User: Which surface of this cupin from a Candidatus Saccharibacteria bacterium does the minibinder cover?

Target: MSDSPSAPSFNPRNFDTSPYVKRIEKPWGYELHWVRPGEPYIGKLLHVNAGARLSLQLHDLKQESWLLISGQAAVIWEDSSGKLIETELQPGWGYSTRIGQKHRLKGITDADIIEVSTPEAGTTYRLEDDYARPDETPEQRKKERGE

Starting binder: GAGPLTPDEQREFDEQQREPARILRQDVELGNIDDAQARAIFRLRAERFLREHGRSEEAADRALRAAARRLPPANREFLERVL

Here is the predicted structure of the unmutated complex.
């Protein structure tokens, strides 16, 4: 076999072509986690029932972006003065949070929202919650997801 | 009241600061948050840890300054700067 320099070769043994999804039930609807655990990014579909609200929350080590896929939804979130405002999500536009920014998604109709984020890290602090849930720490998150 | 963290509690706390120091430093460098916002997050996390261990939340600055000494140099410098 020739020993000449050429393009690098890669061992394909870890190339996994199988599809992935995990469904997580929530009191406001459900999540489909379509990116495998361990990837350097997170992708979810959030199904929010009509009239349901997620907690008013902040993340200490995570930031996220949303894209409305179907239905009507809004976000209540802090603006640059620290005031909570409501923004109806426009189809085709992205909406992004920063670490520490208070936010709460709500469904106007049944809605599907794609969420992408930095990797799962830290705690979700629930400041108000219609379902009386505690903060979601990494430990609580593992328990709730069966991991 | 309750005193500062025990040595075992401080070691656990120190280990837990590695990831926030890395993430928050990067986010400040990107201009997504500023030093004051990073400080607020460090304090929020420290106060939760203290509360969960039955310690006074007033010890947060002490606990964070002790933890900074255990971080890699760039992260130590960052945490010390924002405190």
């Amino acid at each position: 076999m020739s020993d000449s320099p050429s393009a690098p070769s890669f061992n394909p043994r870890n190339f996994d072509t199988s599809p992935y999804v995990k469904r997580i039930e929530k009191p406001w609807g459900y999540e489909l986690h379509w990116v495998r655990p361990g990837e350097p990014y997170i992708g979810k579909l959030l199904h929010v029932n009509a009239g349901a609200r997620l907690s008013l929350q902040l993340h200490d080590l995570k930031q996220e972006s949303w894209l409305l896929i179907s239905g009507q939804a809004a976000v209540i979130w802090e603006d640059s003065s620290g005031k909570l405002i409501e923004t109806e999500l426009q189809p085709g536009w992205g909406y992004s949070t920063r670490i520490g920014q208070k936010h709460r998604l709500k469904g106007i109709t049944d809605a599907d929202i794609i969420e992408v984020s930095t990797p799962e890290a830290g705690t979700t602090y629930r400041l108000e919650d219609d379902y009386a849930r505690p903060d979601e720490t990494p430990e609580q998150r593992k328990k709730e997801r069966g991991e | 009241g309750a005193g500062p963290l025990t040595p075992d509690e401080q070691r656990e706390f120190d280990e837990q600061q590695r990831e926030p120091a890395r993430i928050l430093r990067q986010d400040v460098e990107l201009g997504n948050i500023d030093d004051a916002q990073a400080r607020a997050i460090f304090r929020l996390r420290a106060e939760r840890f203290l509360r969960e261990h039955g310690r006074s939340e007033e010890a947060a600055d002490r606990a964070l300054r002790a933890a900074a000494r255990r971080l890699p140099p760039a992260n130590r410098e960052f945490l010390e700067r924002v405190l």

Reply: It covers mostly loops, including target Asp60, Leu61, Arg98, Ile99 and Asp135, plus Tyr125 on a strand. Its first two helices and the loop between them make the contacts. Nothing here has been made or assayed, so all structures and outcomes are computed.

User: What does the binder mutation Glu19Asp do?

Reply: The modelled interaction gets weaker. Glu19, in helix 1, only grazes target Leu61 and Ala121. The shorter aspartate yields no reliable pose, which such faint contacts hardly explain.

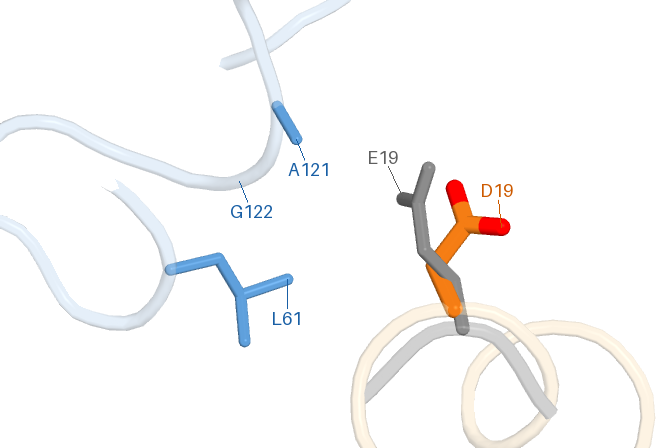
Glu19Asp near target Leu61, Ala121 and Gly122, with the old side chain gray, the new one orange and target residues blue. The close-ups each come from a single predicted structure, whose polar contacts are dashed; the description keeps to bonds found in a majority of the models.

User: And Asp27Asn?

Reply: Predicted binding is about the same, so the start remains the reference, the best design so far. Asp27, in helix 1, brushes target Gln63 and Ile99. Neutral asparagine rests against Ile99, without evident benefit.

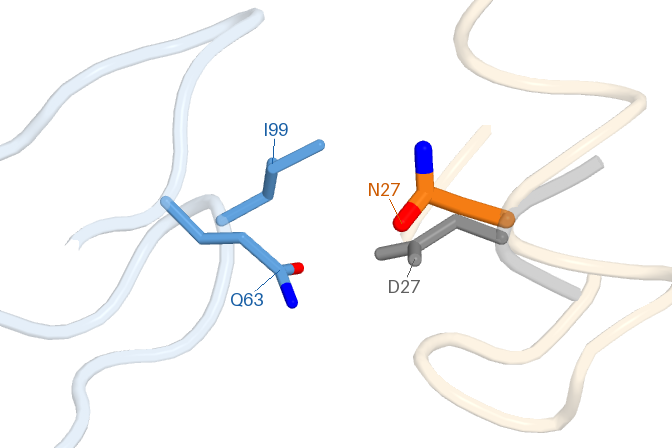
Asp27Asn beside target Gln63 and Ile99.

User: How about Asn32Leu + Arg62Glu?

Reply: This pair weakens the modelled interaction. In the binder's loop, Asn32 lies against target Arg98, while leucine only skims Arg98 and Gln63. Binder position 62, in helix 3, has no lasting contact either way. Neither mutation can be singled out.

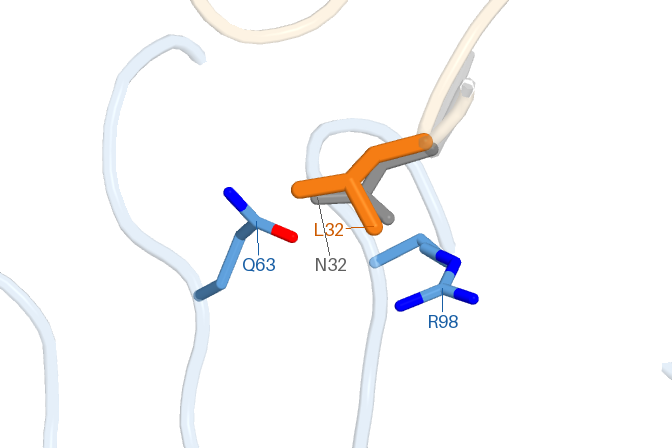
Asn32Leu with target Gln63 and Arg98.

User: What happens with Glu19Met + Pro20Tyr + Ile41Arg?

Reply: Predicted binding is much weaker, with no dependable pose. In the reference, Glu19 is peripheral, Pro20 meets target Leu61, and Ile41 in helix 2 contacts target Asp60 and Ile99. Tyrosine may crowd its site, or arginine may bring charge against a nonpolar residue.

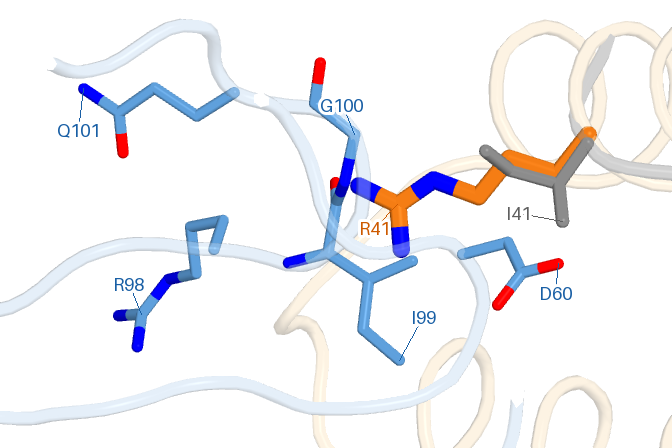
Ile41Arg, overlaid on the earlier pose, near target Asp60, Arg98 and Ile99.

User: What about Pro20Ala + Asp27Gln + Arg48His?

Reply: The modelled interaction gets stronger, and this candidate becomes the reference. Ala20 keeps the contact with target Leu61, and Gln27 settles against target Ile99. In helix 2, His48 stays against target Tyr125 but gives up arginine's salt bridge to Asp135. Binder Asn32 gains a hydrogen bond to target Gln63, although binder Glu12 nears the like-charged target Glu139. Alanine suits a helix better than proline, but the credit belongs to the set.

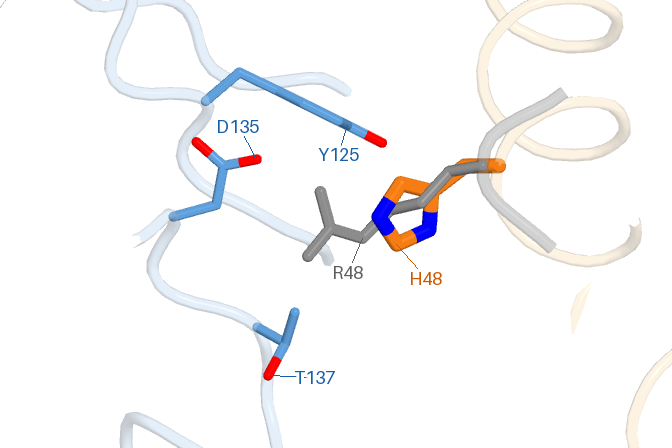
Arg48His alongside target Tyr125, Asp135 and Thr137.

User: And Ile23Ala + Leu24Phe + Arg45Gln?

Reply: Computed binding weakens sharply, and the binder's placement becomes uncertain. All three original residues contact target Leu61; Leu24 also reaches Ile99, and Arg45 forms a salt bridge with Asp60. Reshaping the nonpolar cluster and removing that charge could both hurt.

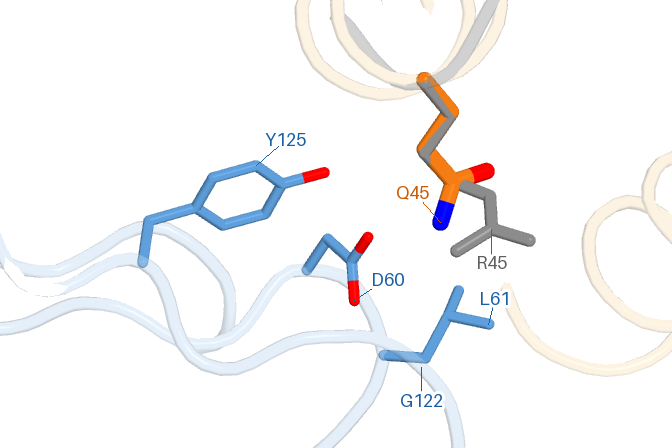
Arg45Gln, superimposed on the earlier pose, near target Asp60, Leu61 and Tyr125.

User: What does His53Arg do?

Reply: It strengthens the modelled interaction and is carried into the reference. Neither side chain at this helix 2 position touches the target steadily, so the contacts leave the gain unexplained.

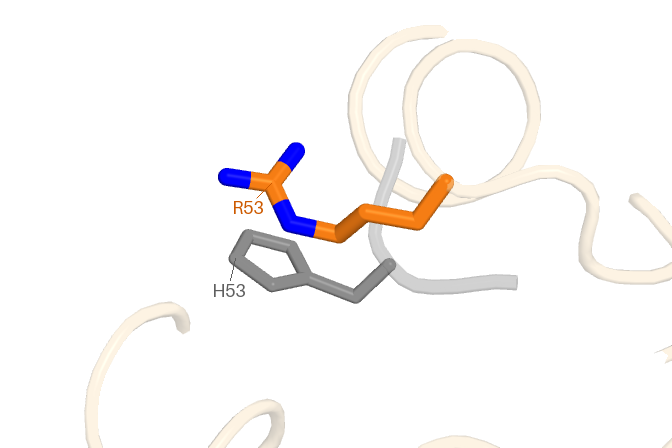
His53Arg, with no target residue close enough to be drawn.

User: How does Ile23Arg + Leu44Gln fare?

Reply: Expected binding is far weaker, and no trustworthy pose emerges. Binder Ile23 sits against target Leu61, and Leu44 in helix 2 against target Tyr125. Polar replacements probably suit these hydrophobic partners poorly.

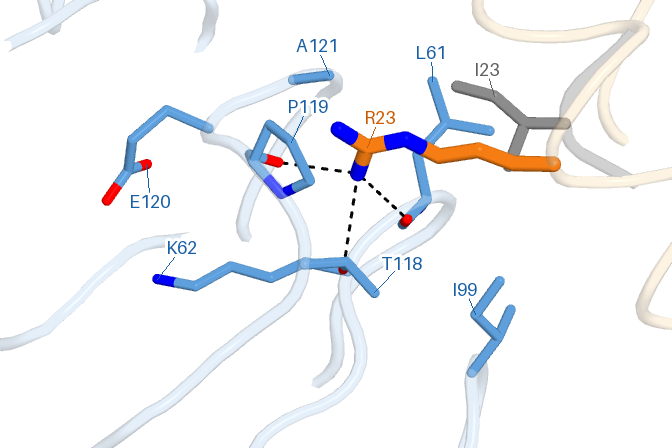
Ile23Arg among target residues including Leu61, Ile99 and Ala121.

User: And Leu44Arg alone?

Reply: The modelled interaction becomes much weaker. Arginine still lies against target Tyr125, and binder Arg53 gains a salt bridge to target Glu139. However, binder Leu24 and Ile41 lose target Ile99, and His48 loses Tyr125. The long, charged side chain seems to disturb the wider fit.

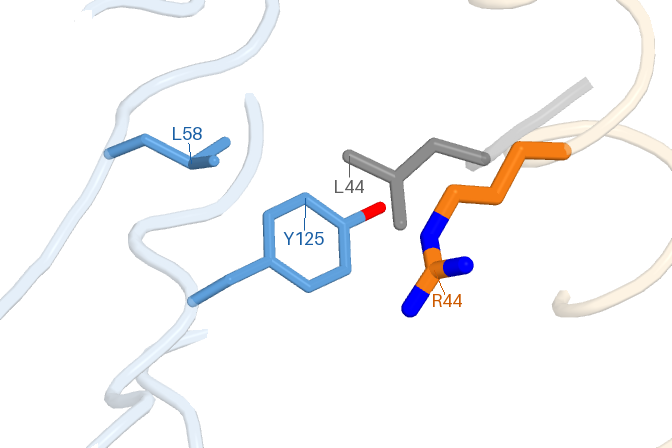
Leu44Arg next to target Leu58 and Tyr125.

User: What about Pro4Glu + Glu19Arg + Ala20Pro?

Reply: Together they greatly weaken predicted binding. Arg19 hydrogen-bonds to the backbone of target Glu120 and leans on Ala121, which glutamate only grazed. Proline, like alanine, contacts target Leu61, and binder position 4 has no steady partner. These contacts don't explain the drop, though proline may strain helix 1.

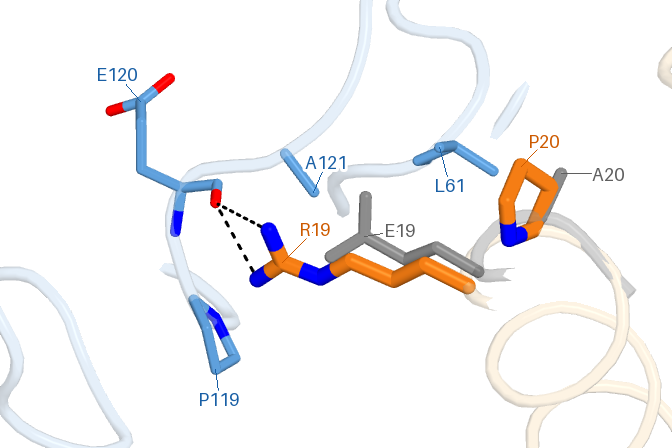
Glu19Arg and Ala20Pro near target Leu61, Glu120 and Ala121.

User: What comes of Ile33Tyr?

Reply: A much weaker modelled interaction. Ile33, in the binder's loop, just brushes target Ile99. Tyrosine contacts target Gln63, Arg98 and Ile99, hydrogen-bonding to Gln63 and the Ile99 backbone. Yet binder Ile23 loses target Leu61, while Leu24 and Gln27 lose Ile99, suggesting that the ring displaces helix 1.

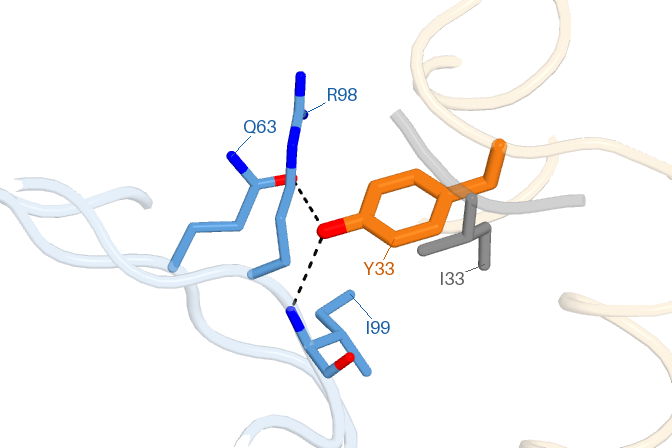
Ile33Tyr with target Gln63, Arg98 and Ile99.

User: And Leu24Ile + Ile41Val + Arg45Lys?

Reply: Predicted binding gets weaker. Lys45 preserves the salt bridge to target Asp60, and binder Glu19 closes on target Leu61. Ile24 keeps Leu61 and Val41 keeps Asp60, but both let go of target Ile99. That lost hydrophobic contact is a plausible cause.

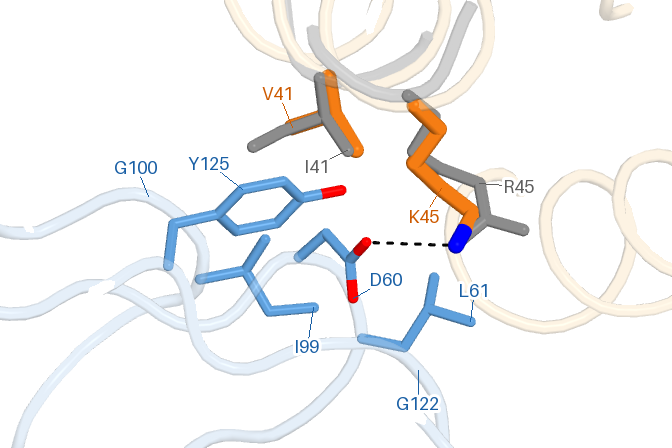
Arg45Lys and Ile41Val near target Asp60, Leu61 and Ile99.

User: How about Asn32Leu + Glu52Gln?

Reply: The modelled interaction grows stronger, making this the new reference. Leu32 lies against target Arg98, as asparagine did. Gln52, in helix 2, lightly touches target Thr137, where glutamate had no steady contact. Removing a negative charge near the acidic target Asp135 and Glu139 may help. Asn32Leu also appeared in a candidate predicted to be weaker, with a different partner and background, so its own effect is unclear.

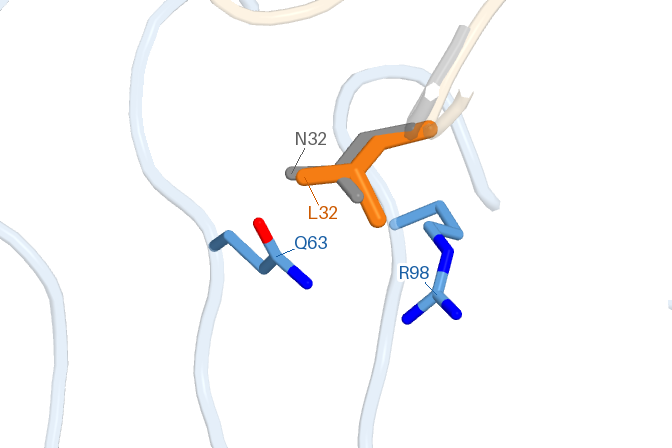
Asn32Leu beside target Gln63 and Arg98.

User: What happens with Pro4Gly + His48Arg + Ala66Arg?

Reply: Computed binding weakens. His48 rests on target Tyr125 and by now hydrogen-bonds to Asp135; arginine contacts both and restores the salt bridge. Binder positions 4 and 66 make no lasting contact. The result fits a preference for histidine, but the other mutations could be responsible.

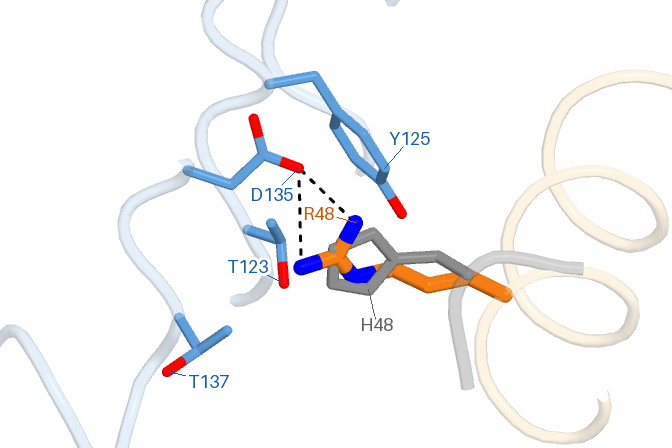
His48Arg with target Thr123, Tyr125, Asp135 and Thr137.

User: And Ile23Met + Leu32Pro?

Reply: The modelled interaction is far weaker. Met23 keeps target Leu61 and adds Ala121, but Pro32 scarcely reaches target Arg98. Binder Gln27 loses the hydrogen bond it makes to target Gln63 in the reference, and binder Glu12 approaches the like-charged target Glu139. Proline may reshape the loop, though methionine could contribute.

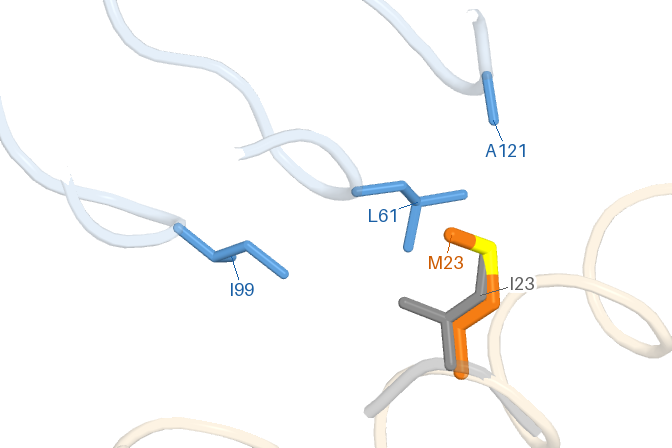
Ile23Met near target Leu61, Ile99 and Ala121.

User: What about Leu24Tyr + Leu44Val + Arg45Lys?

Reply: Predicted binding falls steeply, leaving no credible pose. Tyrosine may be too bulky for Leu24's place against target Leu61 and Ile99, and valine too short to replace Leu44 against Tyr125. Lysine held the salt bridge to target Asp60 earlier, but its share here is unknown.

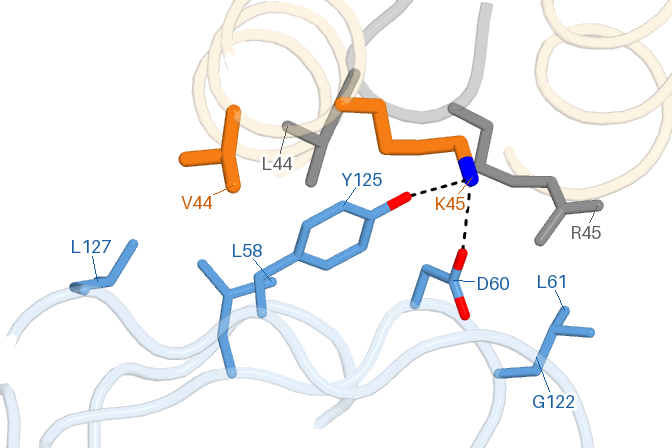
Arg45Lys and Leu44Val near target Asp60, Leu61 and Tyr125.

User: Which design is best overall?

Reply: The one carrying Pro20Ala + Asp27Gln + Asn32Leu + Arg48His + Glu52Gln + His53Arg. Its modelled interaction is much stronger than the start's, and its interface is confidently predicted.

Final binder: GAGPLTPDEQREFDEQQREAARILRQQVELGLIDDAQARAIFRLRAEHFLRQRGRSEEAADRALRAAARRLPPANREFLERVL

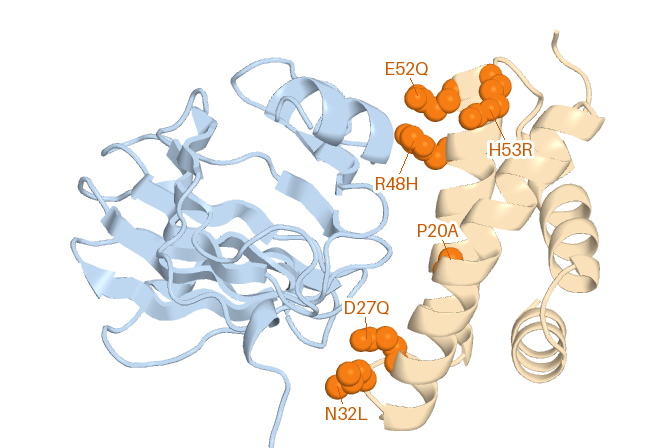
The final complex, with the target pale blue, the binder pale orange and side chains that differ from the start as orange spheres.

User: So what does this target want from a binder?

Reply: The predictions favor small Ala20 and aliphatic Ile23, Leu24 and Ile41 around target Leu61 and Ile99, with Leu44 against target Tyr125 and positive Arg45 pairing with target Asp60. Around that core, the best design places Gln27 to hydrogen-bond with target Gln63, Leu32 against target Arg98, and His48 by target Tyr125 and Asp135, though these arrive in combinations. Arg53 is favored without a steady contact.

The predictions disfavor aspartate at binder position 19, tyrosine at 33 and arginine at 44. Less certainly, since they come in groups, they disfavor aromatic rings at 24, charge at 23 or 41, and proline at 20 or 32. Extra hydrogen bonds and salt bridges do not appear to repay the loss of the hydrophobic contacts.